# Designing an antibody Fv against ribosomal RNA small subunit methyltransferase D from Hahella

Target sequence: MRHKGKSAPELGQLRIIGGSHRGRKLTFPALDGVRPTPDRVRETLFNWLMPIFPGPRCLDVFCGSGALGLEALSRGAADVTFIDQSPVIASHLKSQIQLLRADNASVASADALSWLRAASPNKPWEVVFLDPPFRKEFLAPALQILAERRLLAANAYVYIEAEVELNPLPLPPGWAISRHKTAGQVQYALCLVRQPD

Starting VH and VL, each numbered sequentially: VH: QVQLQQSDAELVKPGASVKISCKASGYLFTGYAIHWAKQKPEQGLEWIGYINPSNGETKYNEKFKGKATLTADKSSSTAYMQLNSLTSEDSAVYFCKRVLGAHWGQGTTLTVSS VL: DIQMTQSPASLSVSVGETVTITCRASENIGSKLAWYQQKQGKSPQLLVYAASKLEDGVPSRFSGSGSGTQYSLKINSLQSEDFGSYYCQHNYGGPWTFGGGTRLEIK

Predicted complex (target, then binder):
Amino acid sequence: MRHKGKSAPELGQLRIIGGSHRGRKLTFPALDGVRPTPDRVRETLFNWLMPIFPGPRCLDVFCGSGALGLEALSRGAADVTFIDQSPVIASHLKSQIQLLRADNASVASADALSWLRAASPNKPWEVVFLDPPFRKEFLAPALQILAERRLLAANAYVYIEAEVELNPLPLPPGWAISRHKTAGQVQYALCLVRQPD
Amino acid sequence: QVQLQQSDAELVKPGASVKISCKASGYLFTGYAIHWAKQKPEQGLEWIGYINPSNGETKYNEKFKGKATLTADKSSSTAYMQLNSLTSEDSAVYFCKRVLGAHWGQGTTLTVSS
Amino acid sequence: DIQMTQSPASLSVSVGETVTITCRASENIGSKLAWYQQKQGKSPQLLVYAASKLEDGVPSRFSGSGSGTQYSLKINSLQSEDFGSYYCQHNYGGPWTFGGGTRLEIK
């Protein structure tokens, strides 16, 4: 069995499906646990989000390959913030954003829950992507922080990827599933956040 | 460590009601639904329902609608199941279980005796 | 409601034998199935989730398989601590029904 060193990880590929960078091929570190959302799932998600693009401010939490946030950039997000704990992932994603010549994206190399607890955005996020590592108990705390700290715009959307065994999803009060799909052992949910006036 | 601690065994008369508790610790209580199951000695496990403590949502097995009522108290991290109009058919061990993973309460034995 | 038909209802076997328990769902549940072990007087314990994935700490002599409507739990080289009852449960959508159970007894 070969041990892969940290200085030169193998690269996976992903492709931008739509928007201004349609067809552009990008790369990501092929580390254990980095799993880009499949092309057809990403296409379905952005068809669901079509009525609110272009223009939303987006957050890609536990971003991994960055496939979701990169697609949002191409589809005309006002800005995208990417968060991942891995410095290797964060650094590589920055290089991919530079290849797209995007000046409305930022990448944080940080623990996602700590970052969310400390966040003080000038403007609330309108679309949030949550694809945490499965069975690590990250999803529920992330949802709670987003709801309690008032980080989200009125009628924001939160997209969740989770293991199918997490049923029901731990949605905060007033949030509703707008769209839901399963494929294999993964569930994909688009949730509408309802805020008081 | 995730723990679900259920209330002690109950001995009650027919027609009474009982409220069984399930106190959670070691995790974010609002993050996971609590499911309830019934097991009679000569029978297998029956799913009763769940409560989602994050928003109060419940779902019941049709067989248990009207028999069981599920609630949760966020401040004490405790889920409850009330059983009404008890008969001898309600004598069983009742378990709570957290969704996702292998976390069950120890069981609460209910004996309904005339 | 999805019905789970589990067989056999009981089985007498010796230590070292290989055992297969089956569970049939009344409709396709997409491998959204768990297997539990329950020892006398104890709570059930998760063995397998997602039809084939072993819960952490479960011995590798346990394995799950199947898809669609047909699922199996296999125990290779049975040990004395494996005797007890076994249940399947689907988690496709509520109600989350259990199979009728299999009592595994020492021969």

All structures and binding outcomes here come from computation; none has been measured.

## The interface around target Gln185 and Arg135

Changing VL serine 31 to arginine gives a variant that ranks far worse than the starting design. The serine, in CDR-L1, only grazes target Gln185, and with arginine the Fv has no reliable predicted placement. The long, charged side chain may not suit this edge.

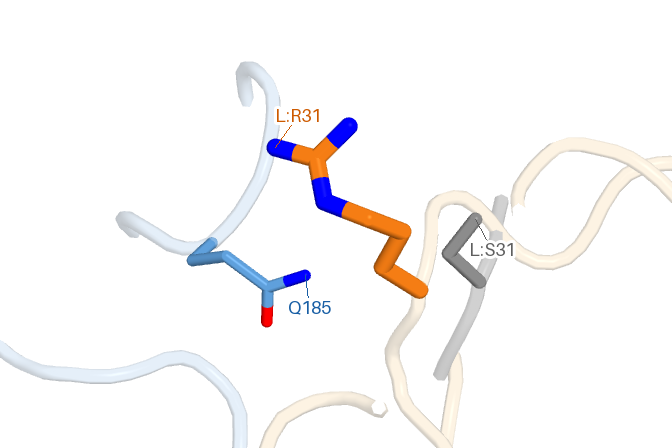
VL serine 31 to arginine beside target Gln185, with the old side chain gray, the new one orange and target residues blue. Only one of the repeated predictions is pictured each time, with dashes for its possible hydrogen bonds; only those that persist from model to model count as bonds in the text.

VH arginine 98 to lysine, VH glycine 101 to tyrosine, VL asparagine 91 to leucine and VL tryptophan 96 to proline together rank far worse. The docking becomes uncertain. VH Arg98 had formed a salt bridge with target Glu137 and VL Trp96 had rested on target Asn167, while the other two made only light contact. No single change can be blamed.

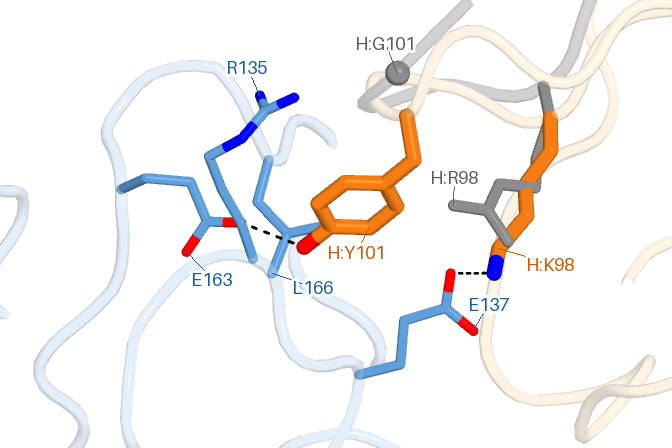
VH glycine 101 to tyrosine and arginine 98 to lysine, with target Arg135, Glu137, Glu163 and Leu166.

The next variant combines VH tyrosine 32 to phenylalanine, VH serine 54 to threonine, VH asparagine 55 to phenylalanine and VL tyrosine 49 to tryptophan, and ranks far worse. No dependable complex emerges. The changes alter side chains lying against target Glu137, Leu166 and Arg135, and add bulk where VH Ser54 hydrogen-bonds to the target's Leu171 backbone.

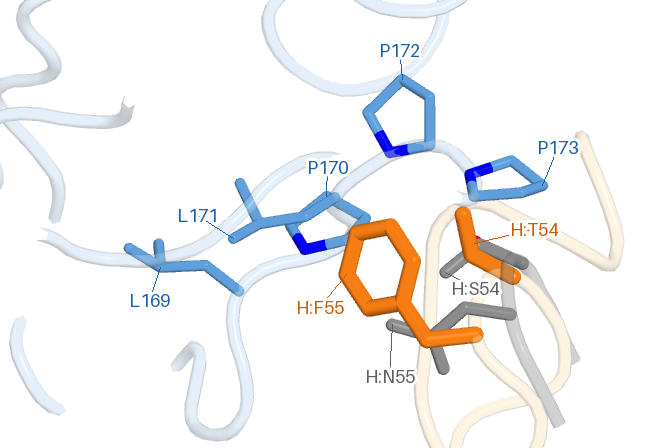
VH asparagine 55 to phenylalanine and serine 54 to threonine, overlaid on the earlier pose near target Leu169 to Pro173.

## The VH face and target Glu137 to Gln144

With VH leucine 28 to phenylalanine and VL glycine 93 to aspartate, the design ranks better and becomes the running best. VH Phe28 covers the same helical patch as leucine, target Ala140, Pro141 and Gln144, perhaps with a broader face. VL Asp93 has no lasting target contact, and some packing elsewhere is lost, so the contacts do not readily explain the gain.

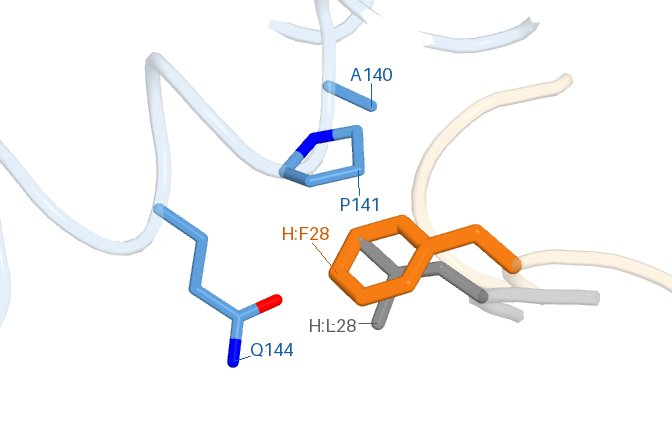
VH leucine 28 to phenylalanine, with target Ala140, Pro141 and Gln144.

On its own, VH arginine 98 to glutamine ranks far worse than the running best. Neutral glutamine cannot form the salt bridge from CDR-H3 to target Glu137, and the model no longer settles on a placement. This suggests that the charge pair anchors the interface.

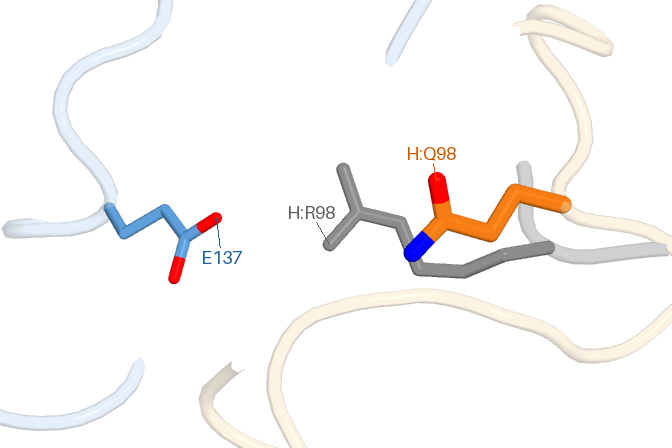
VH arginine 98 to glutamine, overlaid on the earlier pose beside target Glu137.

Pairing VH glycine 31 to arginine with VL lysine 53 to serine ranks far worse. The glycine sits close to target Ala140, Leu166 and Pro170, and the lysine lies against target Gln185. Crowding at the first site or lost contact at the second could explain the uncertain docking.

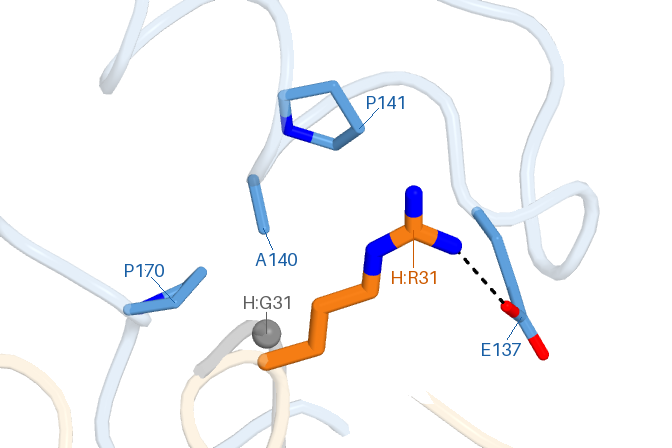
VH glycine 31 to arginine, with target Glu137, Ala140, Pro141 and Pro170.

## The target loop from Val164 to Pro173

A variant carrying VH asparagine 55 to methionine and VH valine 99 to phenylalanine ranks far worse. Its placement is unresolved. Methionine cannot reproduce the side-chain hydrogen bonding of asparagine, which here reaches the target's Leu171 backbone, and a ring may be too large where valine skims target Glu165 to Asn167.

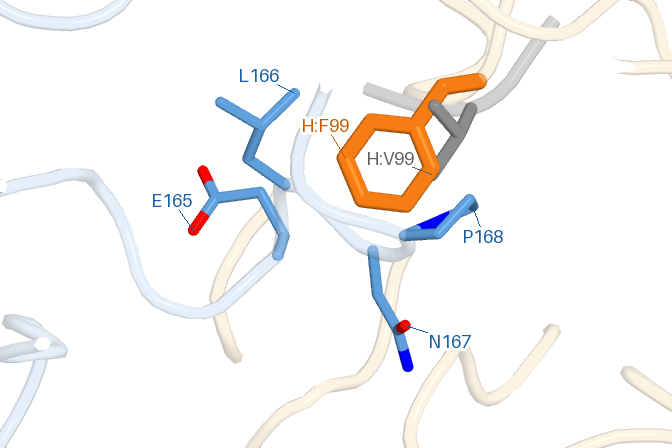
VH valine 99 to phenylalanine, with target Glu165 to Pro168.

VH serine 54 to methionine ranks better and joins the running best. Serine touched target Pro170 and hydrogen-bonded to the Leu171 backbone; methionine gives up that bond but spans target Pro170 and Ala140. A flexible nonpolar chain in CDR-H2 seems to suit this greasy surface between loop and helix. The gain comes despite VH Phe28 losing target Gln144 and VL Tyr49 losing target Arg135.

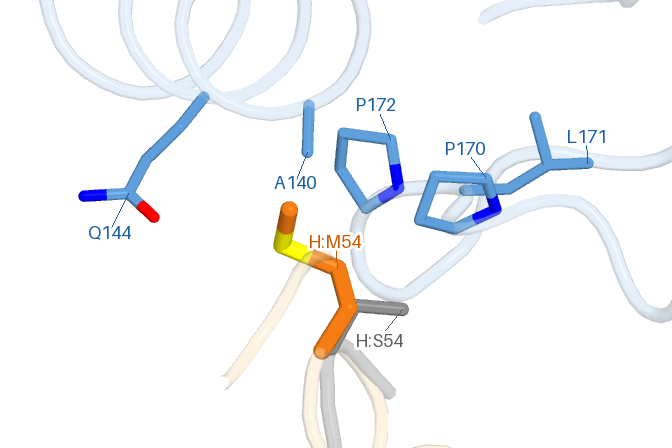
VH serine 54 to methionine, with target Ala140, Gln144 and Pro170 to Pro172.

Combining VH phenylalanine 28 to isoleucine, VH valine 99 to isoleucine, VH leucine 100 to tyrosine and VL asparagine 91 to aspartate ranks far worse. Without a trustworthy complex, the cause stays open. The changes reshape contacts with the target's helix and its Glu163 to Asn167 stretch, and VL Asp91 may be repelled by nearby target Glu165.

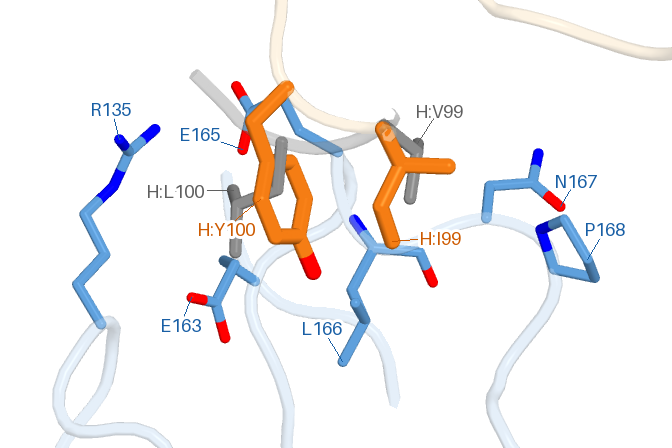
VH leucine 100 to tyrosine and valine 99 to isoleucine, overlaid on the earlier pose near target Arg135, Glu163 and Glu165 to Pro168.

Together, VH tyrosine 27 to arginine, VH tyrosine 32 to phenylalanine, VH glycine 101 to methionine and VL tyrosine 49 to valine rank far worse. Docking is again unreliable. VH Tyr32 loses its hydroxyl by target Glu137 and Leu166, and the VL framework loses its ring against target Glu165. The other two positions had only marginal contacts.

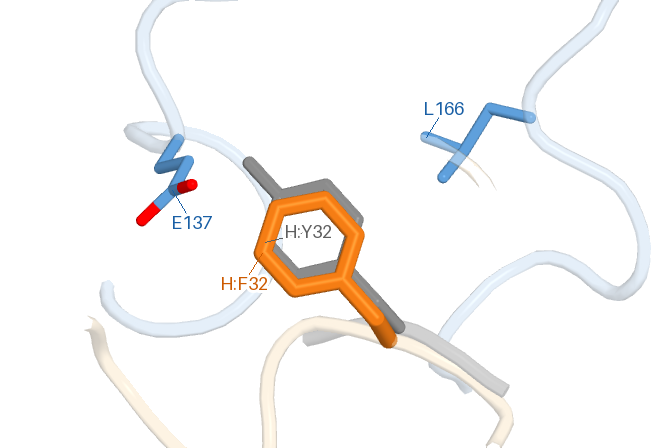
VH tyrosine 32 to phenylalanine, with target Glu137 and Leu166.

The single change of VH methionine 54 to leucine ranks far worse. Leucine is also nonpolar, yet the fit against target Ala140 and Pro170 gives way to an uncertain placement. Since both serine and methionine are accommodated, branching may be the problem.

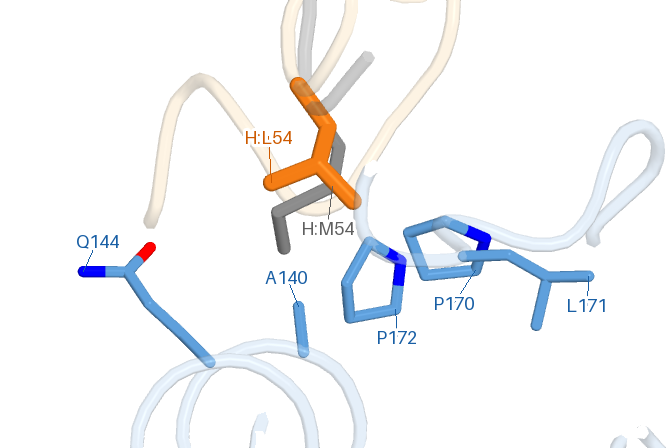
VH methionine 54 to leucine, overlaid on the earlier pose near target Ala140, Gln144 and Pro170 to Pro172.

When VH glycine 31 to valine accompanies VH tyrosine 50 to threonine, the variant ranks far worse. No clear arrangement is predicted. Valine adds bulk near target Ala140 and Pro170, while threonine removes an aromatic ring from target Pro168, a pairing that prolines generally favor.

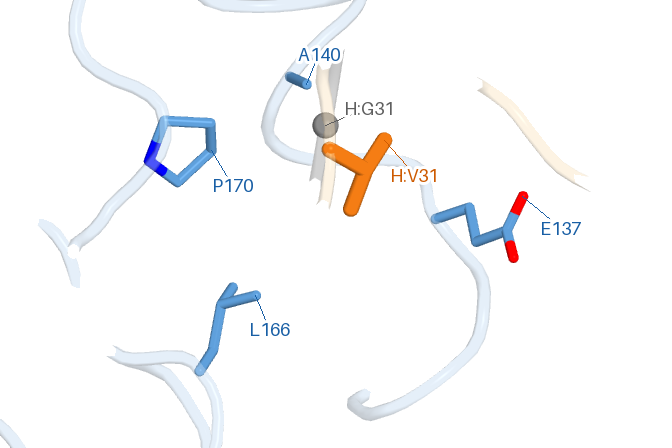
VH glycine 31 to valine, with target Glu137, Ala140, Leu166 and Pro170.

Another variant, with VH glycine 31 to aspartate, VH asparagine 52 to isoleucine, VH glycine 101 to arginine and VL tyrosine 49 to glycine, ranks far worse. The Fv finds no convincing position. VH Asn52 had touched target Pro168 and hydrogen-bonded to the Leu169 backbone, which an isoleucine side chain cannot do. The new VH charges also land near like charges, target Glu137 and Arg135, and may be repelled.

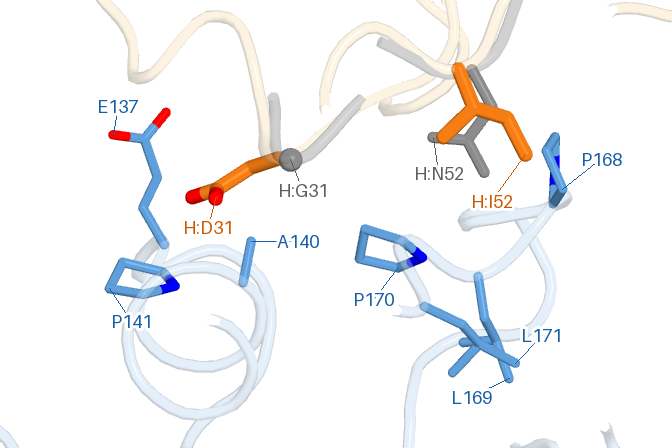
VH glycine 31 to aspartate and asparagine 52 to isoleucine, overlaid on the earlier pose near target Glu137, Ala140, Pro141 and Pro168 to Leu171.

## Target Glu163, Gln185 and the helix backbone

VH tyrosine 27 to lysine, VH leucine 100 to tyrosine, VL lysine 53 to asparagine and VL tryptophan 96 to histidine together rank better, and all enter the running best. VH Tyr100 keeps leucine's contacts with target Glu163, Glu165 and Leu166, reaches Arg135 and hydrogen-bonds to Glu163. VL Asn53 hydrogen-bonds to target Gln185, and VL His96 sits more closely against target Asn167.

VH Lys27 makes no stable target contact, but nearby VH Tyr32 gains hydrogen bonds to the backbone of target Leu139 and Ala140, while VH Phe28 leaves the helix. The added polar pairing plausibly helps, though no change earns the credit alone.

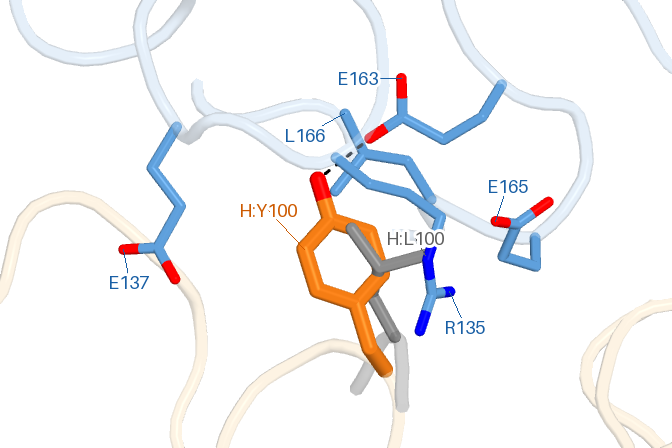
VH leucine 100 to tyrosine, with target Arg135, Glu137, Glu163, Glu165 and Leu166.

Changing VH lysine 27 to tyrosine and VH tyrosine 100 to leucine ranks worse. Leucine loses the hydrogen bond to target Glu163 and the contact with Arg135. VH Tyr32 also loses its backbone bonds, and the return of VH Phe28 to the helix apparently does not compensate.

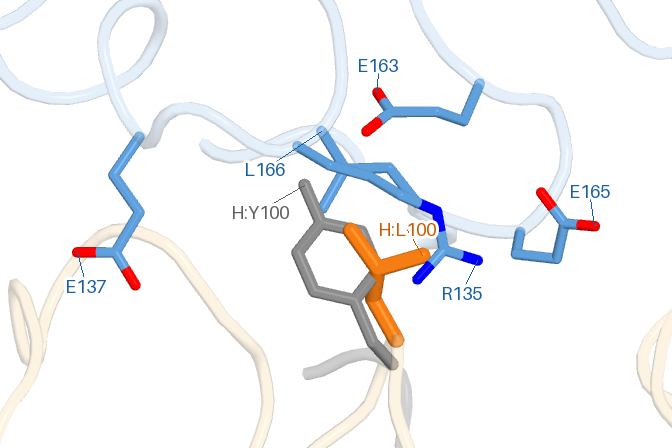
VH tyrosine 100 to leucine, with target Arg135, Glu137, Glu163, Glu165 and Leu166.

VH lysine 27 to tyrosine with VL asparagine 53 to lysine ranks worse as well. VL Lys53 touches target Gln185 without hydrogen-bonding, and VH Tyr32 again loses its backbone bonds. Both variants restore VH Tyr27, suggesting that this position influences how CDR-H1 sits.

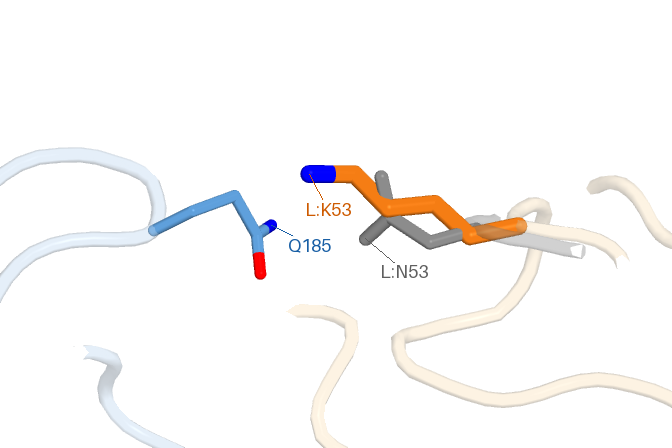
VL asparagine 53 to lysine beside target Gln185.

The pair VH tyrosine 32 to isoleucine and VL tyrosine 49 to alanine ranks worse. VH Ile32 still meets target Ala140 and Pro170 but loses Glu137, Leu166 and the backbone hydrogen bonds. VL Ala49 keeps target Glu165 but no longer reaches Arg135, whose salt bridge with VL Glu55 also disappears. New contacts elsewhere seem insufficient to offset these losses.

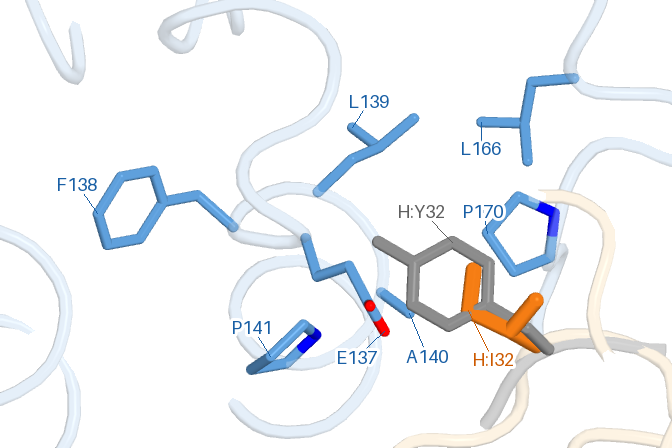
VH tyrosine 32 to isoleucine, with target Glu137 to Pro141, Leu166 and Pro170.

## The whole interface

The best design carries VH Lys27, Phe28, Met54 and Tyr100, with VL Asn53, Asp93 and His96. It ranks far better than the start, and its interface is predicted with confidence.

Final sequences: VH: QVQLQQSDAELVKPGASVKISCKASGKFFTGYAIHWAKQKPEQGLEWIGYINPMNGETKYNEKFKGKATLTADKSSSTAYMQLNSLTSEDSAVYFCKRVYGAHWGQGTTLTVSS VL: DIQMTQSPASLSVSVGETVTITCRASENIGSKLAWYQQKQGKSPQLLVYAASNLEDGVPSRFSGSGSGTQYSLKINSLQSEDFGSYYCQHNYDGPHTFGGGTRLEIK

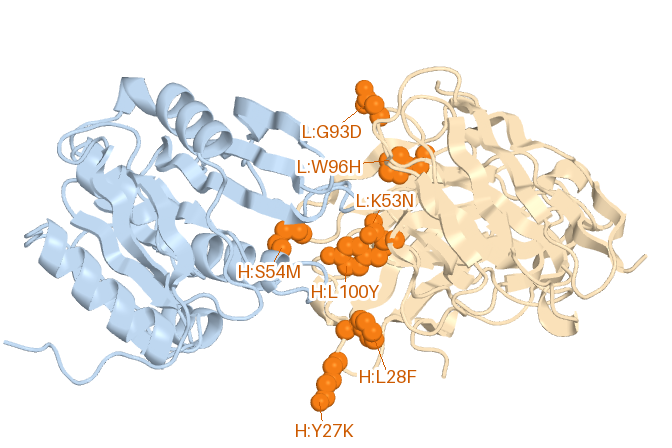
The final complex, with the target pale blue, the Fv pale orange and side chains that differ from the start as orange spheres.

The predictions favor complementary charges at the target's Arg135 and Glu137, supplied by VL Glu55 and VH Arg98. On the nonpolar surface around target Ala140 and Pro170, they favor a long, unbranched methionine at VH 54. Single changes give the clearest support to VH Arg98 and Met54.

Grouped changes suggest that tyrosines suit the mixed surfaces, where a ring can pack and a hydroxyl can bond: VH 32 at the start of the target's helix and VH 100 by target Glu163. Tyrosine rings also cover target Pro168 from VH 50 and target Arg135 and Glu165 from VL 49. Compact polar residues complete the modelled interface, with VH Asn55 at the target's Leu171 backbone, VL Asn53 at target Gln185, and VL Asn91 and His96 around target Glu165 and Asn167.

The predictions argue against glutamine at VH 98, leucine at VH 54 and arginine at VL 31. More tentatively, since these were only altered alongside other positions, they favor keeping the glycines at VH 31 and 101 and the tyrosines at VH 32 and VL 49.